The target is an allene oxide cyclase barrel-like domain-containing protein from Streptomyces, or possibly one domain of it.

Target sequence: MKETPVTPTRVTPRPPATFTLTGTFELTDGVVGDDAGGCKGGDGYDDIFEGTAVTVYDAAGTVVATGYLGDSTREGGTCRFSVSVGGVPTGRGFYKVEVSHRGTVQLTEAQARAGLFGASLG

Starting minibinder: PPPPRLVTATVTMIDKNGKTYTLTVEIDANNSFLQDIAERALEAFLKKHKIKSLEKNQLVLIEFRSKDGVRIASFRGNGDKPTYLIHI

Structure prediction before any mutation:
Amino acid sequence: MKETPVTPTRVTPRPPATFTLTGTFELTDGVVGDDAGGCKGGDGYDDIFEGTAVTVYDAAGTVVATGYLGDSTREGGTCRFSVSVGGVPTGRGFYKVEVSHRGTVQLTEAQARAGLFGASLG
Amino acid sequence: PPPPRLVTATVTMIDKNGKTYTLTVEIDANNSFLQDIAERALEAFLKKHKIKSLEKNQLVLIEFRSKDGVRIASFRGNGDKPTYLIHI
Repeated sequence: MKETPVTPTRVTPRPPATFTLTGTFELTDGVVGDDAGGCKGGDGYDDIFEGTAVTVYDAAGTVVATGYLGDSTREGGTCRFSVSVGGVPTGRGFYKVEVSHRGTVQLTEAQARAGLFGASLG
Repeated sequence: PPPPRLVTATVTMIDKNGKTYTLTVEIDANNSFLQDIAERALEAFLKKHKIKSLEKNQLVLIEFRSKDGVRIASFRGNGDKPTYLIHI
């Protein structure tokens, strides 16, 4: 059988299989300076520092990505960390994000993509 | 249809002069996360008090009361995103 003619199809962009979740985490109690010009948690908050684990769960509670607290900036009594977690799979409906063991914050995929994760501990 | 998931949101702000602003609204939180409810509560608050814009870093607190307990969010005016921080 002969091959049939095929009109070239314009390939539409596909959504990526993963995205980067971004946002901010603030510590508002027990803030001390670190040795590098940033800030961290003191007593009662010594799990909060640059490099503290950030875990992303899907709606079923399955870990789907991990990352870490990034650069910290001290503003008064507040220590603010950047959050960036790559490799978060698309298509899970919503996500739960947890810094250290401190509890989750829920986001839609749109919120997670838009840099809208924000949490405060203290 | 599912019954409403009612949340009472209390929005509070103290301006630079020490004047207190407040609004309490009841919100159906079905299909909504705390950030979504916080956005609706803040919008109602600003409209109620005829506030066109907030001073940079003006703190606004939003308390959500429901049968499941109390949650808190904060908002900082004209600040860097994210604009809402969920207290944990």

All structures and outcomes here are computational predictions, with no experimental check.

## Trial 1: positions 82 and 88

Changing binder proline 82 to alanine and isoleucine 88 to tryptophan is expected to reduce affinity sharply relative to the starting design, our baseline. Pro82 lies in a loop without a persistent target contact. The terminal Ile88 rests against target Arg102 and Leu121 and forms a backbone hydrogen bond with target Ser120. An indole may be too large there, but the variant cannot be placed reliably, so that is only an inference.

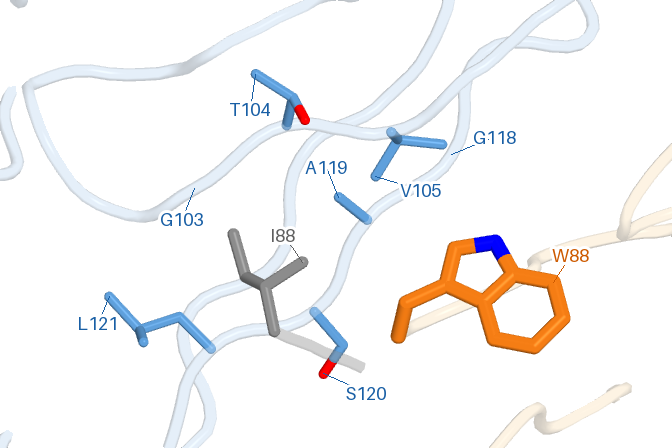
Isoleucine 88 (gray) to tryptophan (orange), overlaid on the baseline pose, with target residues including Val105, Ser120 and Leu121 in blue. Throughout, dashed lines are the polar contacts of just the one model drawn; some don't hold up in repeat predictions, and the text doesn't count them.

## Trial 2: positions 13, 80 and 82

With methionine 13 to leucine, aspartate 80 to asparagine and proline 82 to leucine, computed binding goes down steeply. Binder Met13 is in the first strand and the other two are in a loop. None steadily touches the target, and the variant has no dependable pose, so contacts do not explain the loss.

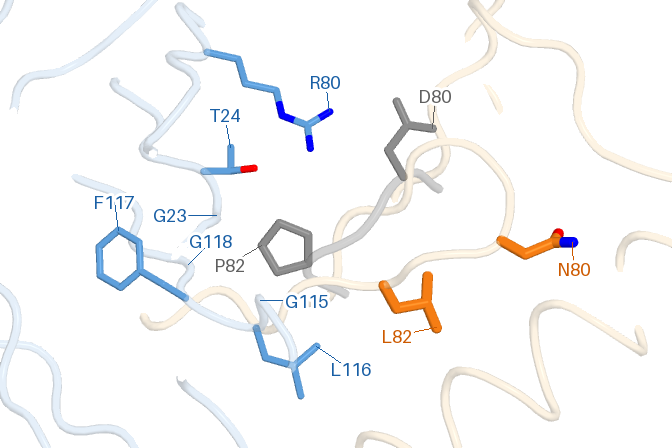
Proline 82 to leucine and aspartate 80 to asparagine, with target Thr24, Arg80 and Leu116.

## Trial 3: positions 33, 82 and 84

Phenylalanine 33 to tyrosine, proline 82 to aspartate and tyrosine 84 to aspartate are together predicted to be strongly deleterious. Binder loop residue Phe33 lies against target Phe94, Gln106, Leu107 and Thr108, while Tyr84, on the binder's fifth strand, grazes target Gly118. The new arrangement is uncertain, though partly burying a hydroxyl or carboxylate could be costly.

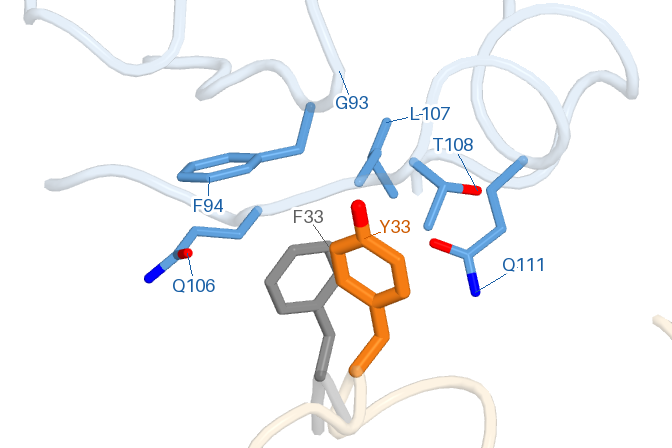
Phenylalanine 33 to tyrosine, overlaid on the baseline pose beside target Phe94, Gln106, Leu107 and Thr108.

## Trial 4: positions 35 and 86

A variant with glutamine 35 to phenylalanine and isoleucine 86 to glutamine underperforms badly in silico. Gln35, on the binder's first helix, only brushes target Leu107, Gln111 and Leu116. Binder Ile86 sets its side chain against target Val105 and pairs its backbone with target Gly118 and Ser120. Without a trustworthy pose for the variant, the contacts cannot show what either substitution does.

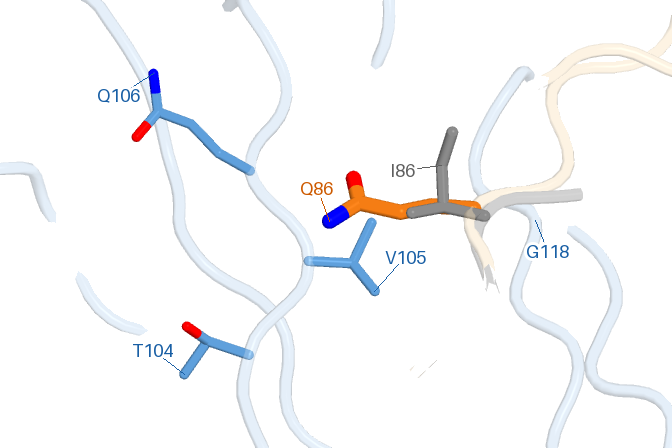
Isoleucine 86 to glutamine, with target Val105 and Gly118.

## Trial 5: positions 76, 82 and 86

Combining arginine 76 to threonine, proline 82 to threonine and isoleucine 86 to tyrosine is predicted to diminish binding greatly. Arg76, on the binder's fourth strand, forms a salt bridge with target Glu26, although it also sits near the like-charged target Arg80. Threonine cannot keep that bridge, and tyrosine might crowd target Val105. Either could matter, but no clear binding mode emerges.

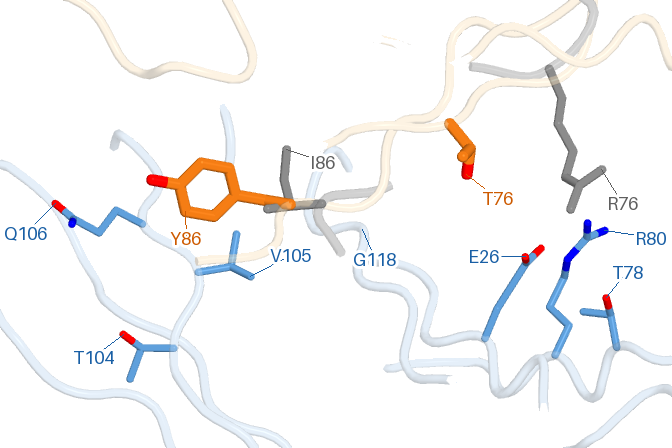
Isoleucine 86 to tyrosine and arginine 76 to threonine, overlaid on the baseline pose with target Glu26, Arg80 and Val105.

## Trial 6: positions 35 and 81

Here glutamine 35 goes to serine and lysine 81 to asparagine, and computed binding drops a long way. Serine has less reach toward target Leu107, Gln111 and Leu116, but Gln35 hardly engages them, and binder loop residue Lys81 has no regular partner. The variant's placement is unresolved, and such light contacts do not account for so large a loss.

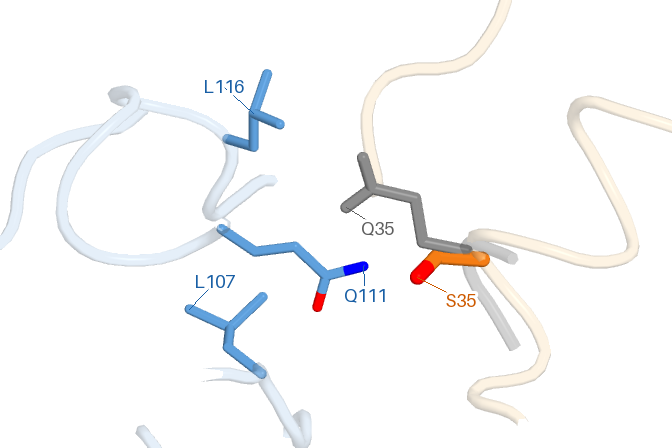
Glutamine 35 to serine, overlaid on the baseline pose near target Leu107, Gln111 and Leu116.

## Trial 7: positions 84 and 86

Tyrosine 84 to glutamine plus isoleucine 86 to glutamine is expected to reduce affinity substantially. Both sit on the binder strand that runs along target Gly118 to Ser120. Glutamine can make the same backbone hydrogen bonds as isoleucine, and with no reliable complex to inspect, the cause stays open.

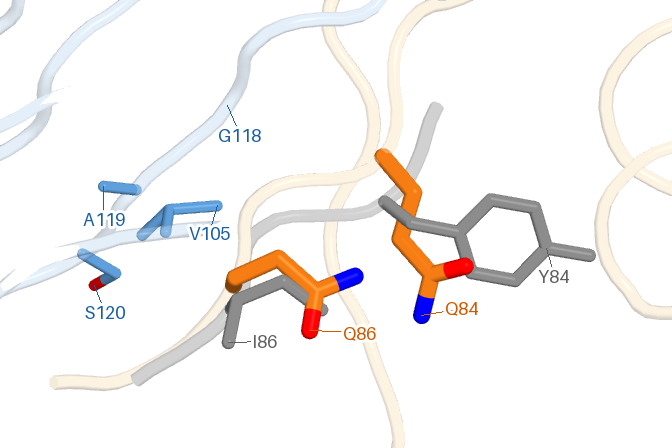
Isoleucine 86 and tyrosine 84 each changed to glutamine, with target Val105, Gly118 and Ser120.

## Trial 8: positions 35, 81 and 82

The set of glutamine 35 to tyrosine, lysine 81 to tyrosine and proline 82 to methionine is predicted to be highly deleterious. A ring at binder position 35 could in principle reach target Leu116, but there is no credible pose to show it. The two loop substitutions replace residues with no lasting target contact, and their effects cannot be separated from the ring's.

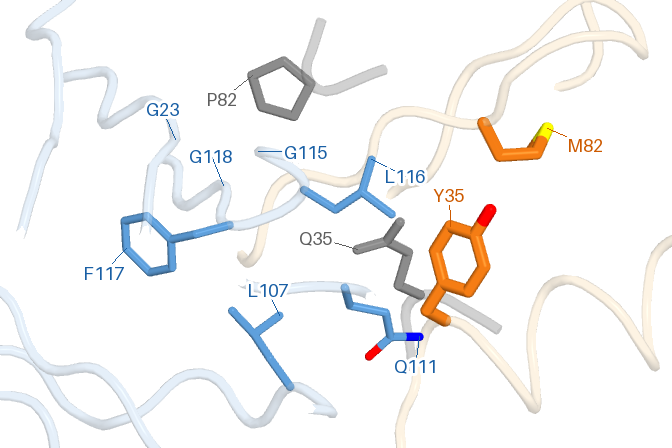
Glutamine 35 to tyrosine and proline 82 to methionine, with target Leu107, Gln111 and Leu116.

## Trial 9: positions 33 and 36

Pairing phenylalanine 33 to tyrosine with aspartate 36 to leucine sends computed binding far down. Asp36, on the binder's first helix, hydrogen bonds to target Gln111, which a leucine side chain cannot do. As in trial 3, a variant carrying Tyr33 has no well-defined pose, although neither trial tests that substitution alone.

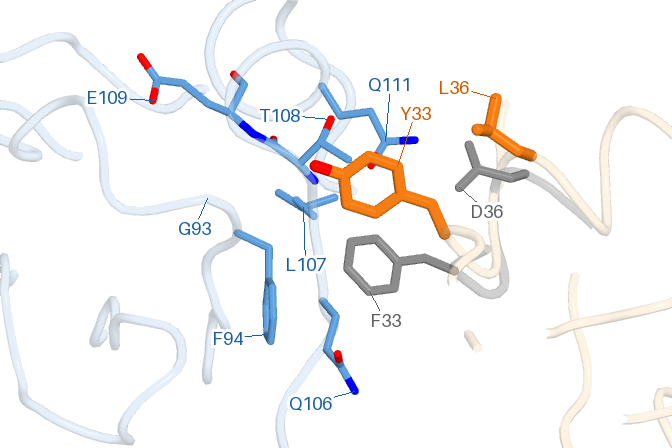
Phenylalanine 33 to tyrosine and aspartate 36 to leucine, overlaid on the baseline pose with target Phe94, Leu107 and Gln111.

## Trial 10: positions 82 and 84

With proline 82 to tyrosine and tyrosine 84 to leucine, the design underperforms by a wide margin in silico. Binder Tyr82 finds no stable partner, and Leu84 only skims target Leu116, Phe117 and Gly118. Meanwhile, binder Phe33 loses its contact with target Leu107. Every variant replacing Pro82 has fared poorly, so its rigid ring may shape the loop before the fifth strand, but other substitutions always accompany the change.

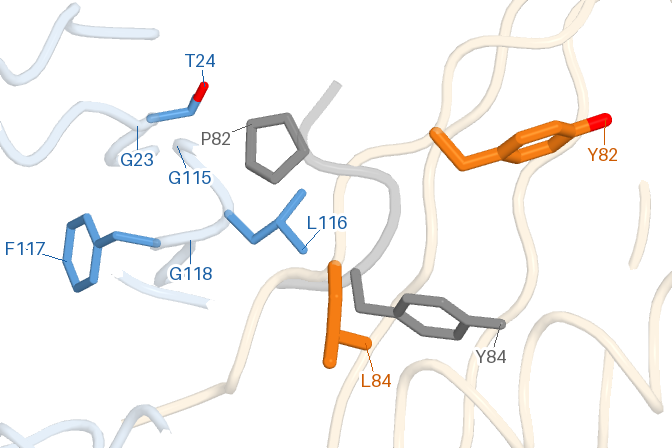
Tyrosine 84 to leucine and proline 82 to tyrosine, with target Leu116, Phe117 and Gly118.

## Trial 11: positions 35, 76 and 84

Glutamine 35 to valine, arginine 76 to glutamine and tyrosine 84 to serine are jointly predicted to diminish binding severely. As in trial 5, the charge that pairs with target Glu26 is removed. Valine is also a poor helix former. Both explanations are tentative, since the variant does not dock convincingly.

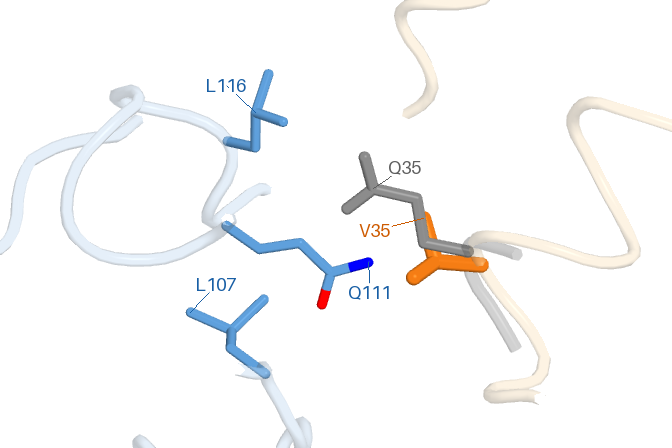
Glutamine 35 to valine, overlaid on the baseline pose near target Leu107, Gln111 and Leu116.

## Trial 12: positions 25, 50 and 86

Changing valine 25 to leucine, lysine 50 to aspartate and isoleucine 86 to glutamate is expected to reduce affinity greatly. Binder Val25, in the second strand, and Lys50, in a loop, have no consistent target contact. Glutamate at 86 would put a charge beside the nonpolar target Val105, a plausible penalty, though the pose is undetermined. The starting design remains the baseline.

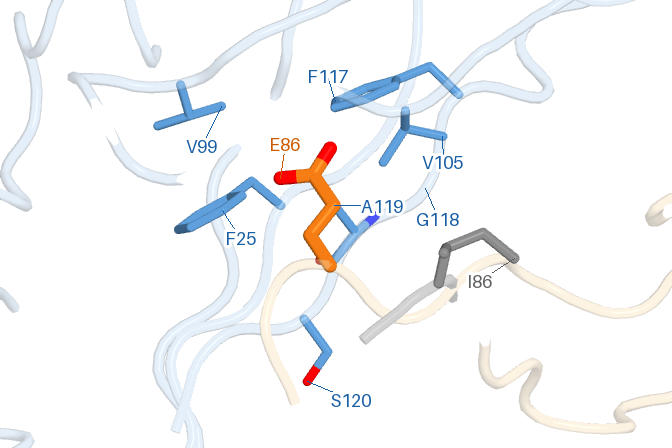
Isoleucine 86 to glutamate, overlaid on the baseline pose with target Phe25, Val105 and Phe117.

## Trial 13: positions 35, 72 and 86

Glutamine 35 to phenylalanine, isoleucine 72 to arginine and isoleucine 86 to glutamine are together predicted to boost binding strongly, and all three enter the baseline. Binder Phe35 now lies against target Gln111 and Leu116, offering a broad nonpolar face where glutamine made only glancing contact. Binder Gln86 keeps the contact with target Val105 and the backbone bonds to Gly118 and Ser120. Nearby, binder Ile88 gains contact with target Ala119, while binder His87 loses contact with target Ser120.

This variant differs from trial 4 only by Arg72, so that substitution makes the difference in this background. Yet this fourth-strand position has no sustained target contact before or after. An indirect effect on the binder's fold or surface is possible, but the contacts do not explain it.

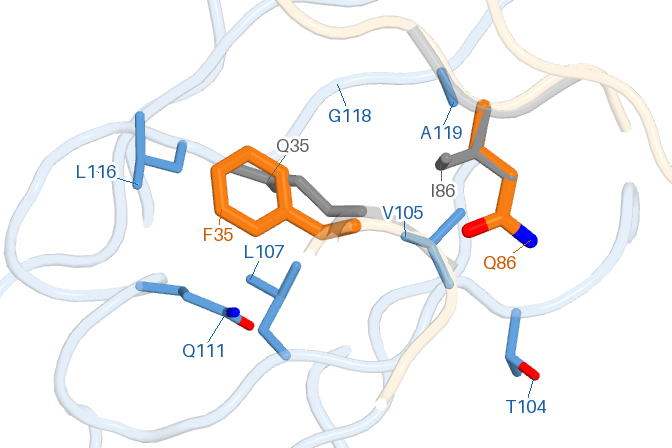
Isoleucine 86 to glutamine and glutamine 35 to phenylalanine, with target Val105, Gln111 and Leu116.

## Trial 14: positions 1 and 33

With proline 1 to glycine and phenylalanine 33 to threonine, computed binding goes up, and both substitutions join the baseline. Binder position 1 has no steady partner either way. Thr33 still touches target Phe94 and Leu107, gives up Gln106 and Thr108, and both contacts and hydrogen bonds to Gln111. Threonine's methyl and hydroxyl seem suited to this mixed patch, whereas tyrosine carries its hydroxyl much farther out. A contribution from Gly1 cannot be excluded.

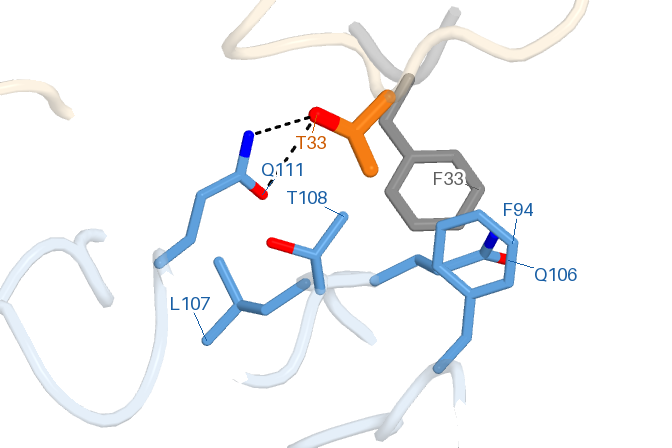
Phenylalanine 33 to threonine, with target Phe94, Leu107 and Gln111.

## Trial 15: positions 36, 57 and 86

The combination of aspartate 36 to histidine, asparagine 57 to tyrosine and glutamine 86 to phenylalanine heavily underperforms the baseline in silico and is not kept. Binder His36 still hydrogen bonds to target Gln111, and Phe86 retains both the backbone pairing and the contact with target Val105. However, the hydrogen bond from Asn57, on the binder's third strand, to target Glu75 disappears, as does the contact between binder Thr83 and target Thr24. These losses may outweigh a new hydrogen bond from binder Lys81 to the backbone of target Ala114.

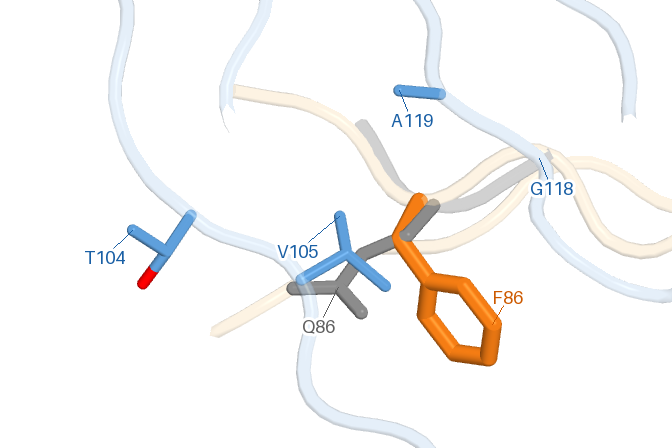
Glutamine 86 to phenylalanine, with target Val105, Gly118 and Ala119.

## Trial 16: positions 20 and 35

Threonine 20 to lysine with phenylalanine 35 to glutamine is predicted to be strongly deleterious, leaving the baseline unchanged. Position 20, on the binder's second strand, has no persistent target contact in either form. Binder Gln35 still meets target Gln111 but no longer covers Leu116. That suggests the ring's hydrophobic contact matters, although Lys20 could share the responsibility.

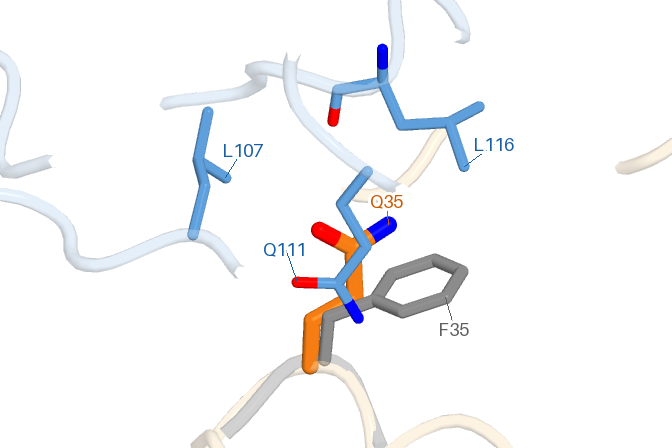
Phenylalanine 35 to glutamine, with target Leu107, Gln111 and Leu116.

## What the predictions favor

The best design in the series comes from trial 14 and far outperforms the start in silico. It carries Gly1, Thr33, Phe35, Arg72 and Gln86.

Final sequence: GPPPRLVTATVTMIDKNGKTYTLTVEIDANNSTLFDIAERALEAFLKKHKIKSLEKNQLVLIEFRSKDGVRRASFRGNGDKPTYLQHI

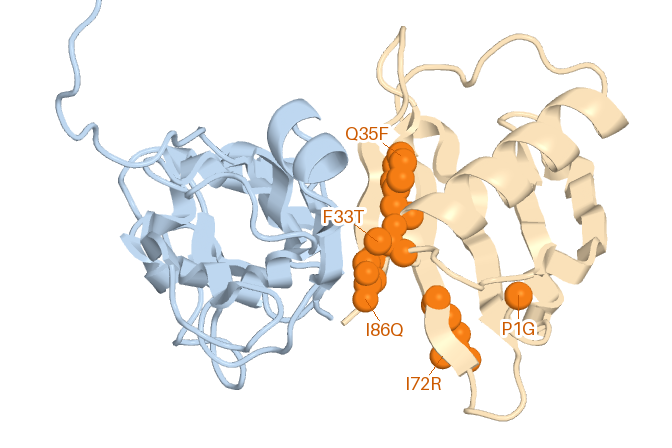
The whole final complex, with the target in pale blue, the binder in pale orange and side chains that differ from the start as orange spheres.

The predictions favor a binder strand whose backbone pairs with target Gly118 and Ser120 through positions 86 and 88. Nonpolar side chains support it: binder Leu85 against target Thr24, Glu26, Gly118 and Ala119, and binder Ile88 against target Arg102, Ala119 and Leu121. Either isoleucine or glutamine at 86 can meet target Val105, though glutamine fares well only in designs that also carry Phe35 and Arg72.

Around target Gln111, the preferred binder offers a small hydrogen-bonding threonine at 33, a hydrogen-bond partner at 36 and a phenylalanine at 35 that reaches target Leu116. It also keeps a positive Arg76 opposite target Glu26, a polar Asn57 at target Glu75 and Thr83 against target Thr24.

The predictions disfavor variants with aromatics at binder positions 86 or 88, a negative charge at 86, tyrosine at 33, or replacements for Asn57, Arg76, Pro82 or Tyr84. Each of those comes bundled with other substitutions, so treat them as cautions rather than single-residue rules.